The target was an HMA domain-containing protein.

Target sequence: MSAPQVRTELPIVAAETAGCSCCSTPSAKQLSPQAEGTEYSVTGLTCGHCVQTVEKAVTALDGVTSAAVELVAGGTSRLSVSGPHTEASVRDAVAAAGYSLTSR

Starting antibody Fv, with heavy (HC) and light (LC) chains each numbered sequentially: VH: QVQLVQSGAEVKKPGASVKVSCKAFGYTSTKYLIHWVRQAPGQGLEWVGWIAWANGDTNYAQKFQGRVTMTRDTSISTAYMELSRLRSDDTAVYYCARGPYRVTGLAIWGQGTMVTVSS VL: DIQMTQSPSSVSASVGDRVTIACRASESIDKFLNWYQQRPGKAPQLLIYAASKLHSGVPSRFSGSGSGTDFTLTINSLQPEDFATYYCQQYFSDSHTFGGGTKLEIK

Folding the sequences together gives this model.
């Protein structure tokens, strides 16, 4: 998989795929406008277990490659989400975990 | 430049209660936890609990459940810890502490309040 | 409660030495660990949070590492002001327990 690997050796033909592949994205409805590195605000976190719970719940969403929380215990913590997703799905996952997504 | 200033030393008899105050000075967010940590003479740090400034929620170490009460009065920027049914092994310096914005470690500490429990 | 075991309980060293202090958690705490320095008669001061992140104003000779259950504080090139007691603290659970401390003494 990874380090070495993963990749097709690669580097052959696929490397020249112009922008055509990006043009073939499916219908805009399923498309998330939230790009990698999207940040959200979360309240209700007080400890590392809370952070782990939120990160696991959000990382389990389809398309999400990573989720990271910068904990501000007792205040507003920052949730960074990488990979395609929707704010609604993140909000639902956070709420199901027992916390609240807020806008800032 | 947040500063935490605690009330003065207390001498108590076993069985009494003590209430220590912790007043915040300087600009502060209202969304943080105030922790209480104690240190018996010559001993290490022991976490007592925290109170959430915004809503008054508390969480106490199991050892202190039923004997400690933490409160805060937002109108005077002051947190309190009250410990009841004191014993000689409650003799310690009691600190309040909190983190600055975006840091979860306890960077801001009060000066400590010595509580002595003796017959 | 998660138990935090520090070792050694004390260490003697000279100015300029490199010192390593260990902290072990009784169960995984991921990276949710702080390090503090306490000089005699003073309140503790935060050195490191999230296992490895240096708090503002802390000299770069301090570093932290580890995750899971095993953590290390390293002090490179000891200075006279570094002789103090050092504590770890976990904040993974709601019971934010401290280690027992490591006293660093001048040789």
């Amino acid at each position: 998989m990874s380090a070495p690997q993963v990749r097709t050796e690669l580097p052959i033909v696929a490397a020249e795929t112009a922008g055509c592949s990006c043009c073939s994205t499916p219908s805009a409805k399923q498309l998330s406008p939230q790009a990698e590195g999207t940040e959200y605000s979360v309240t209700g976190l007080t400890c590392g277990h809370c952070v782990q719970t939120v990160e696991k719940a959000v990382t389990a969403l389809d398309g999400v490659t990573s989720a990271a929380v910068e904990l501000v215990a007792g205040g507003t913590s920052r949730l960074s989400v990488s990979g395609p997703h929707t704010e609604a799905s993140v909000r639902d996952a956070v709420a199901a975990a027992g916390y609240s997504l807020t806008s800032r | 430049q947040v500063q935490l200033v605690q009330s003065g030393a207390e001498v108590k008899k076993p069985g009494a209660s003590v209430k220590v105050s912790c007043k915040a000075f300087g600009y502060t967010s209202t969304k943080y936890l105030i922790h209480w940590v104690r240190q018996a003479p010559g001993q290490g740090l022991e976490w007592v609990g925290w109170i959430a400034w915004a809503n008054g929620d508390t969480n106490y170490a199991q050892k202190f459940q039923g004997r400690v009460t933490m409160t805060r009065d937002t109108s005077i920027s002051t947190a309190y810890m009250e410990l009841s049914r004191l014993r000689s092994d409650d003799t310690a310096v009691y600190y309040c502490a909190r983190g600055p914005y975006r840091v979860t470690g306890l960077a801001i500490w009060g000066q400590g309040t010595m509580v002595t429990v003796s017959s | 409660d998660i138990q935090m075991t520090q070792s050694p309980s004390s260490v003697s060293a000279s100015v300029g030495d490199r010192v390593t202090i260990a902290c072990r958690a009784s169960e995984s705490i991921d990276k949710f660990l702080n390090w503090y320095q306490q000089r005699p008669g003073k309140a503790p001061q935060l050195l490191i949070y999230a296992a490895s992140k240096l708090h503002s104003g802390v000299p770069s000779r301090f570093s932290g590492s580890g995750s899971g259950t095993d953590f290390t504080l390293t002090i490179n090139s000891l200075q006279p002001e570094d002789f103090a007691t050092y504590y770890c603290q976990q904040y993974f659970s709601d019971s934010h327990t401290f280690g027992g401390g490591t006293k660093l003494e001048i040789k």

All structures and binding effects described here were computed, and would need checking by experiment.

## Variant 1: LC D94P

LC D94P was predicted to be harmless but no improvement, so the starting design remained the incumbent. In CDR-L3, the aspartate had hydrogen-bonded to target T46, whereas proline only grazed target C47. That hydrogen bond appeared dispensable.

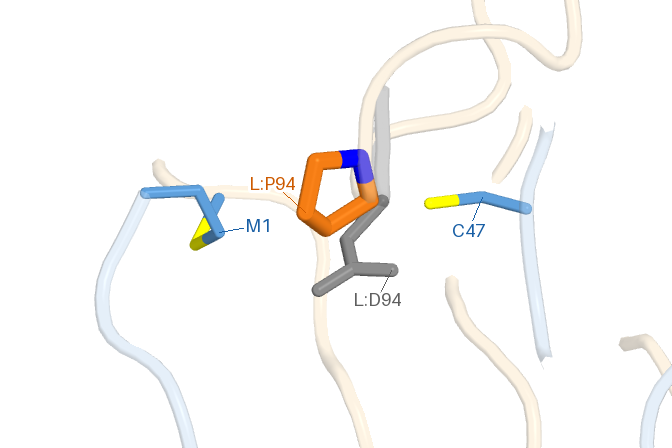
LC D94P is overlaid near target C47, with the old side chain gray, the new one orange and target residues blue. Throughout, dashed lines are the polar contacts of just the one model drawn; the text goes by what most predictions agree on, which may be fewer bonds.

## Variant 2: HC L33P

HC L33P left predicted binding about the same and was not kept. The CDR-H1 leucine had rested against target A73 and G74; proline lay against G74 and G75. Additional contacts, including a backbone hydrogen bond between HC T104 and target L71, brought no net benefit.

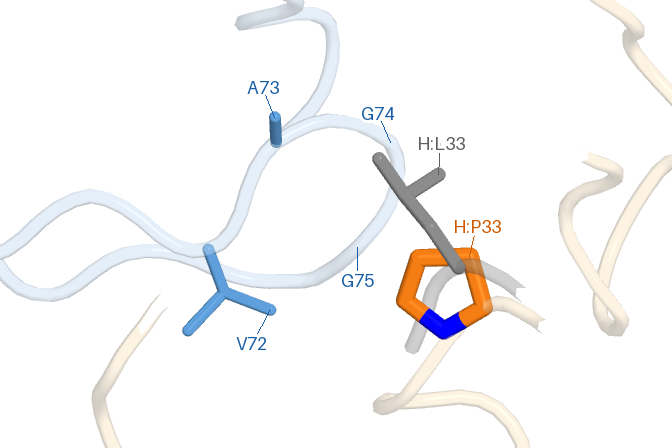
HC L33P is overlaid beside target V72, A73, G74 and G75.

## Variant 3: HC L33F/LC D94L

By the model, HC L33F/LC D94L was far less likely to bind. No reliable pose emerged to show what became of the contacts with target A73, G74 and T46. Phenylalanine may have crowded the target loop, but neither change was tested alone.

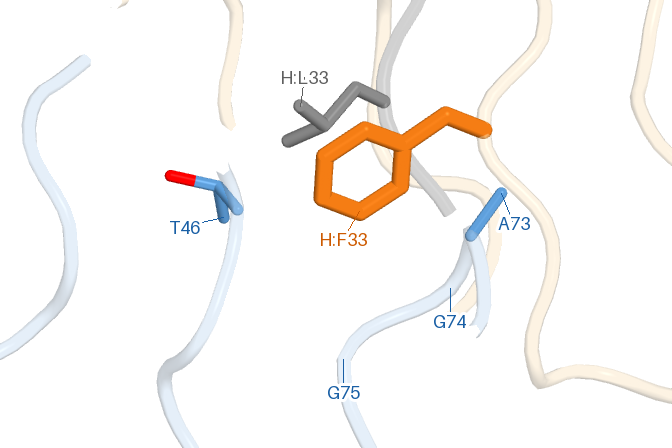
HC L33F is shown with target T46, A73, G74 and G75.

## Variant 4: HC K31E/LC D94P

HC K31E/LC D94P was expected to be a stronger binder and became the incumbent. In CDR-H1, glutamate kept the lysine's packing against target G75 and added hydrogen bonds to the backbone and side chain of target T76. LC P94 again brushed target C47. Since that change alone had been neutral, the gain probably came from HC K31E, through either the new bonds or the removal of a long, positive side chain.

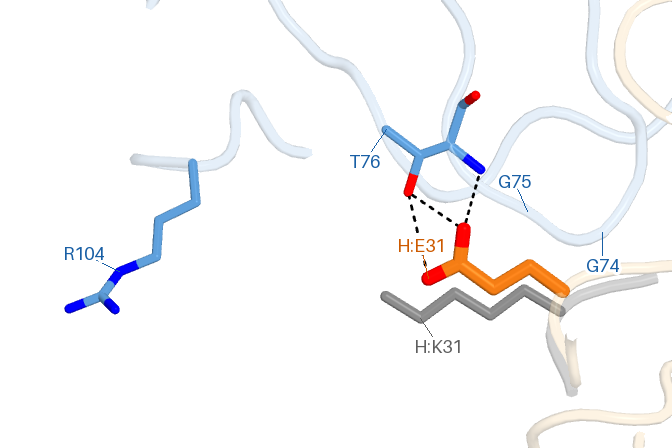
HC K31E is shown with target G74, G75, T76 and R104.

## Variant 5: HC Y32G

HC Y32G was predicted to be helpful and was carried forward. The CDR-H1 tyrosine had scarcely reached target A73 and G74. Glycine formed a backbone-to-backbone hydrogen bond with target G74, while HC L33 gained contact with target T46. A small, flexible residue plausibly let the two backbones meet.

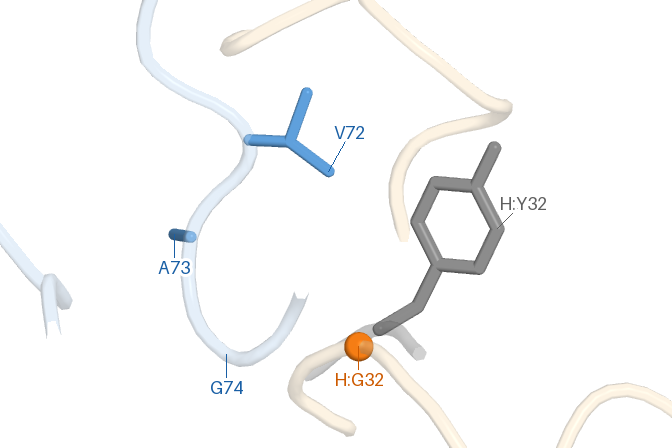
HC Y32G appears beside target V72, A73 and G74.

## Variant 6: HC T104Y

HC T104Y was expected to be a much weaker binder and was dropped. Both residues at this CDR-H3 position packed against target L71, so the contacts did not explain the loss. The ring may have been too large for the space.

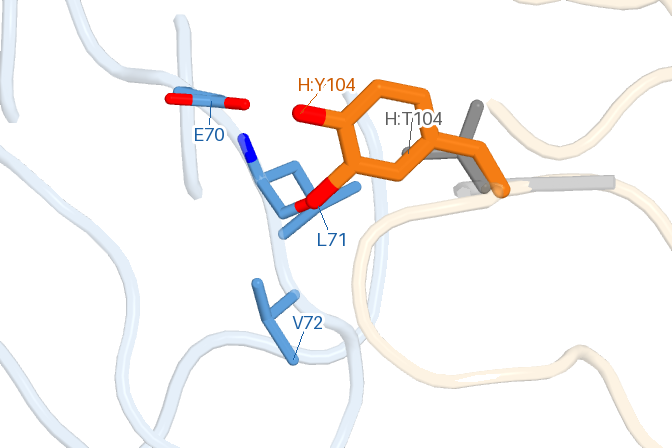
HC T104Y is drawn with target E70, L71 and V72.

## Variant 7: LC F92H

With LC F92H, the model rated binding less likely, and the incumbent stood. Histidine preserved the CDR-L3 backbone hydrogen bonds and packing with target G48 and H49, but replaced packing against target Q52 with a hydrogen bond. LC D30 and F32 also gained contacts with that glutamine, while HC L33 lost target T46. The added polar bonds apparently could not replace the nonpolar ring.

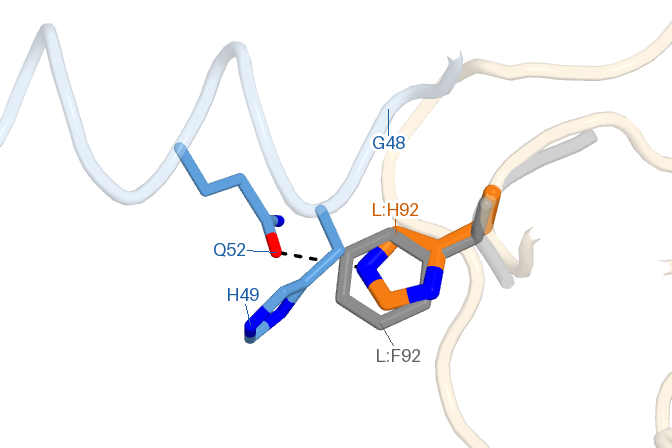
LC F92H is shown with target G48, H49 and Q52.

## Variant 8: LC F32E/F92D

LC F32E/F92D was predicted to be very harmful and was rejected. LC F32, in CDR-L1, had covered target G48 and V51, and LC F92 had covered target G48, H49 and Q52. The variant could not be placed with confidence. Two carboxylates probably suited this largely uncharged helix poorly, since burying charge is costly.

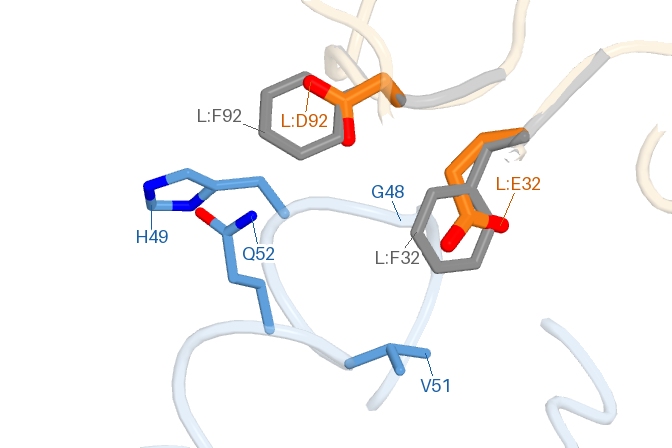
LC F32E/F92D is laid onto the earlier pose beside target G48, H49, V51 and Q52.

## Variant 9: HC G99E

HC G99E was far more likely to bind, by the model, and became the incumbent. The CDR-H3 glycine had made no consistent target contact; glutamate only skimmed target A73, and HC L33 lost its contact with target T46. These contacts did not explain the gain. Glutamate might have steadied the shape of CDR-H3.

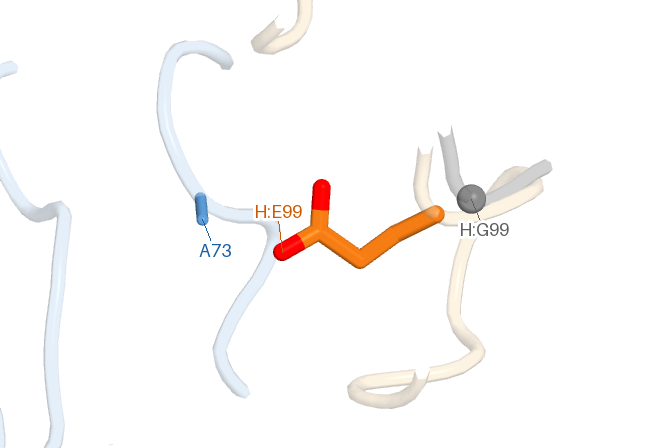
HC G99E appears near target A73.

## Variant 10: LC F32R

A much weaker binder was expected from LC F32R, which was not retained. Arginine still lay against target G48 and V51, and HC L33 regained target T46. With no contact lost, the likely cause was chemical: a flexible, charged side chain had replaced a flat ring on a nonpolar patch.

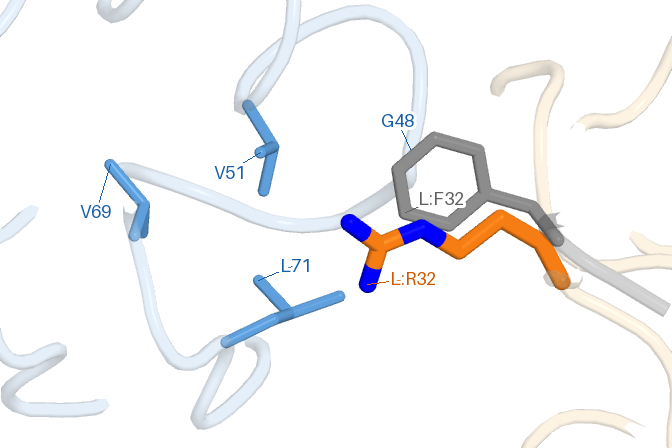
LC F32R is drawn with target G48, V51, V69 and L71.

## Variant 11: LC F32P/P94S

LC F32P/P94S was predicted to be strongly harmful and was discarded. LC P32 reached target G48 but no longer V51. LC S94 only grazed target C47, against which the incumbent's proline had packed. A new salt bridge between HC R102 and target E70 did not compensate. Reduced packing at either site could have been responsible.

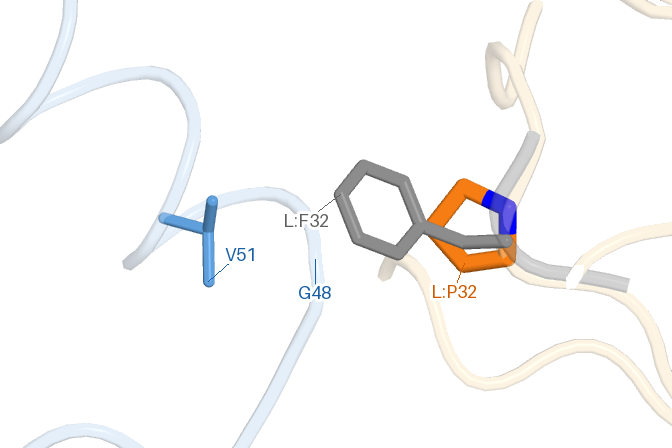
LC F32P is shown beside target G48 and V51.

## Variant 12: HC R102P

HC R102P made binding less likely in the model, so arginine stayed. This CDR-H3 residue had sat near the like charge of target R78. Proline removed that potential repulsion but made no lasting target contact, and HC T104 lost its packing against target L71. Proline's constrained backbone may have distorted the loop.

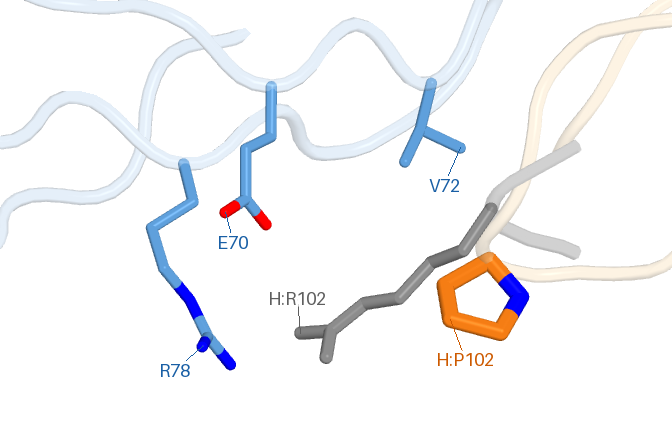
HC R102P appears with target E70, V72 and R78.

## Variant 13: HC E31S

HC E31S was predicted to be harmless, though no better, and glutamate was retained. Serine lost both hydrogen bonds to target T76 and only brushed target G74 and G75. This suggested that the gain in variant 4 owed more to removing lysine than to forming those bonds.

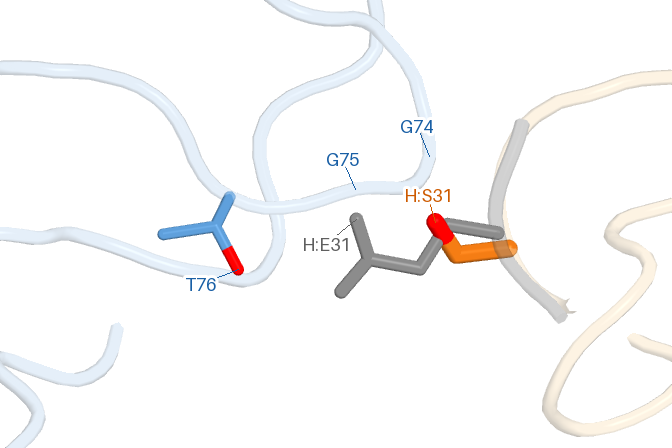
HC E31S is drawn with target G74, G75 and T76.

## Variant 14: HC R102F/T104I

HC R102F/T104I was expected to bind much more weakly and was set aside. Phenylalanine removed the charge near target R78 but found no steady partner, while isoleucine packed against target L71 as threonine had. The contacts offered no clear explanation, and neither change could be singled out.

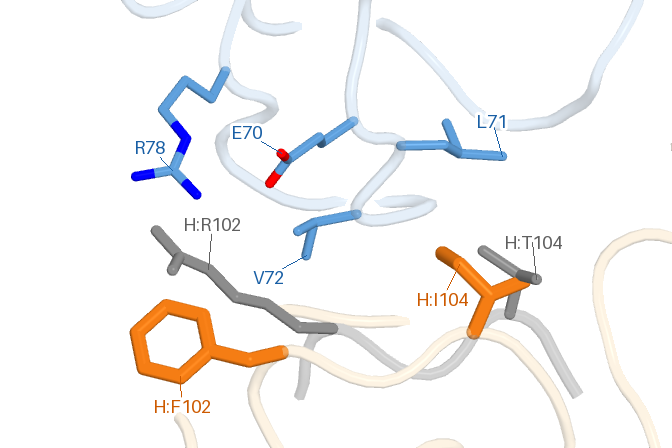
HC R102F/T104I is shown with target E70, L71, V72 and R78.

## Variant 15: HC R102Y/LC F32M

The model made HC R102Y/LC F32M far less likely to bind, leaving the incumbent in place. Methionine kept the contacts with target G48 and V51, but tyrosine, replacing the arginine near target R78, engaged nothing consistently. HC Y101 and T104 lost their packing against target V72 and L71, respectively. CDR-H3 may have shifted, although losing the LC ring could also have contributed.

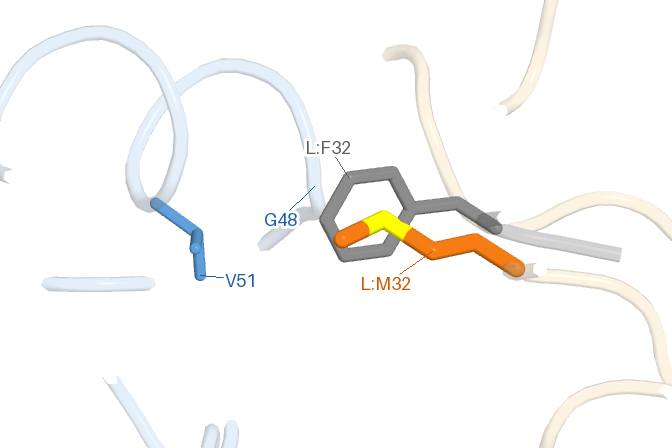
LC F32M appears beside target G48 and V51.

## Variant 16: HC E99Y/R102E

HC E99Y/R102E was predicted to be very harmful and was not adopted. HC Y99 packed against target A73, which glutamate had only skimmed. HC E102 formed no stable target contact, despite carrying the opposite charge to target R78. Either change might have unsettled CDR-H3, but the contacts did not show why the pair fared badly.

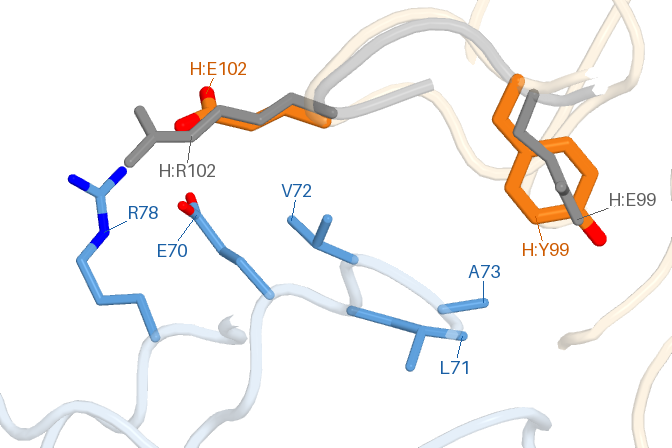
HC E99Y/R102E is drawn with target E70, L71, V72, A73 and R78.

## Variant 17: LC F92A/S93W

LC F92A/S93W was expected to be a far weaker binder and was rejected. Alanine kept the backbone hydrogen bonds to target G48 and H49 but lost the ring's packing against those residues and Q52. Tryptophan leaned on target H49, whereas serine had grazed C47, and LC F32 gained target Q52. The new packing may not have replaced the old, or tryptophan may have carried its own cost.

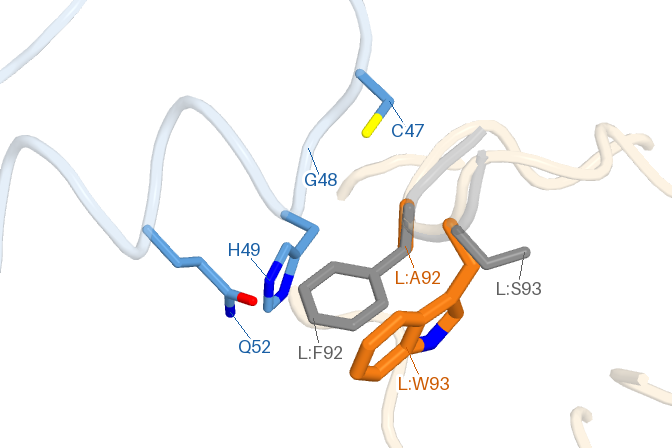
LC F92A/S93W is shown with target C47, G48, H49 and Q52.

## The final design and what the predictions favored

The best design was variant 9, carrying HC K31E/Y32G/G99E and LC D94P. It was expected to be a much stronger binder than the start, and its interface was modelled with confidence.

Final sequence: VH: QVQLVQSGAEVKKPGASVKVSCKAFGYTSTEGLIHWVRQAPGQGLEWVGWIAWANGDTNYAQKFQGRVTMTRDTSISTAYMELSRLRSDDTAVYYCAREPYRVTGLAIWGQGTMVTVSS VL: DIQMTQSPSSVSASVGDRVTIACRASESIDKFLNWYQQRPGKAPQLLIYAASKLHSGVPSRFSGSGSGTDFTLTINSLQPEDFATYYCQQYFSPSHTFGGGTKLEIK

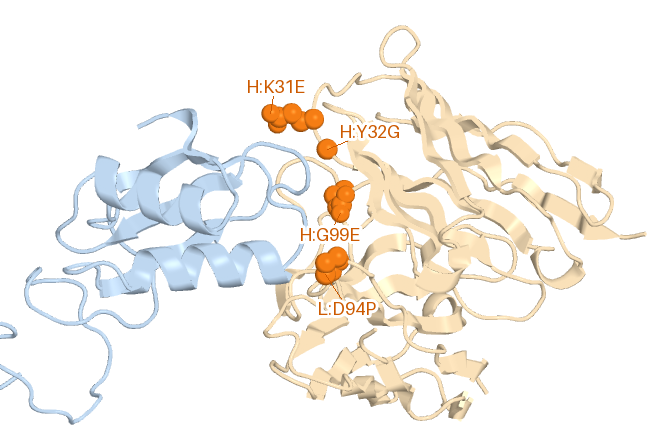
The final complex is shown with the target pale blue, the binder pale orange and side chains that differ from the start as orange spheres.

On the target helix, the predictions favored nonpolar aromatic rings: LC F32 over target G48 and V51, and LC F92 over target G48, H49 and Q52. Backbone hydrogen bonds from LC Y91 and F92 accompanied this packing. LC position 94 accepted aspartate or proline.

Along the target loop from A73 to T76, they favored a close backbone approach, with glycine at HC 32. Glutamate or serine seemed preferable to lysine at HC 31, and leucine or proline served at HC 33. HC W50 covered target T46 but was never varied.

In CDR-H3, they favored HC E99 despite its minimal target contact, a compact threonine at HC 104 against target L71, and HC R102 despite the nearby like charge. HC Y101, also never varied, rested on target V72.

The changes to avoid, by these predictions, were replacing either LC phenylalanine, enlarging HC T104 and substituting HC R102, although much of that evidence came from paired changes. Extra hydrogen bonds or salt bridges did not by themselves signal stronger predicted binding.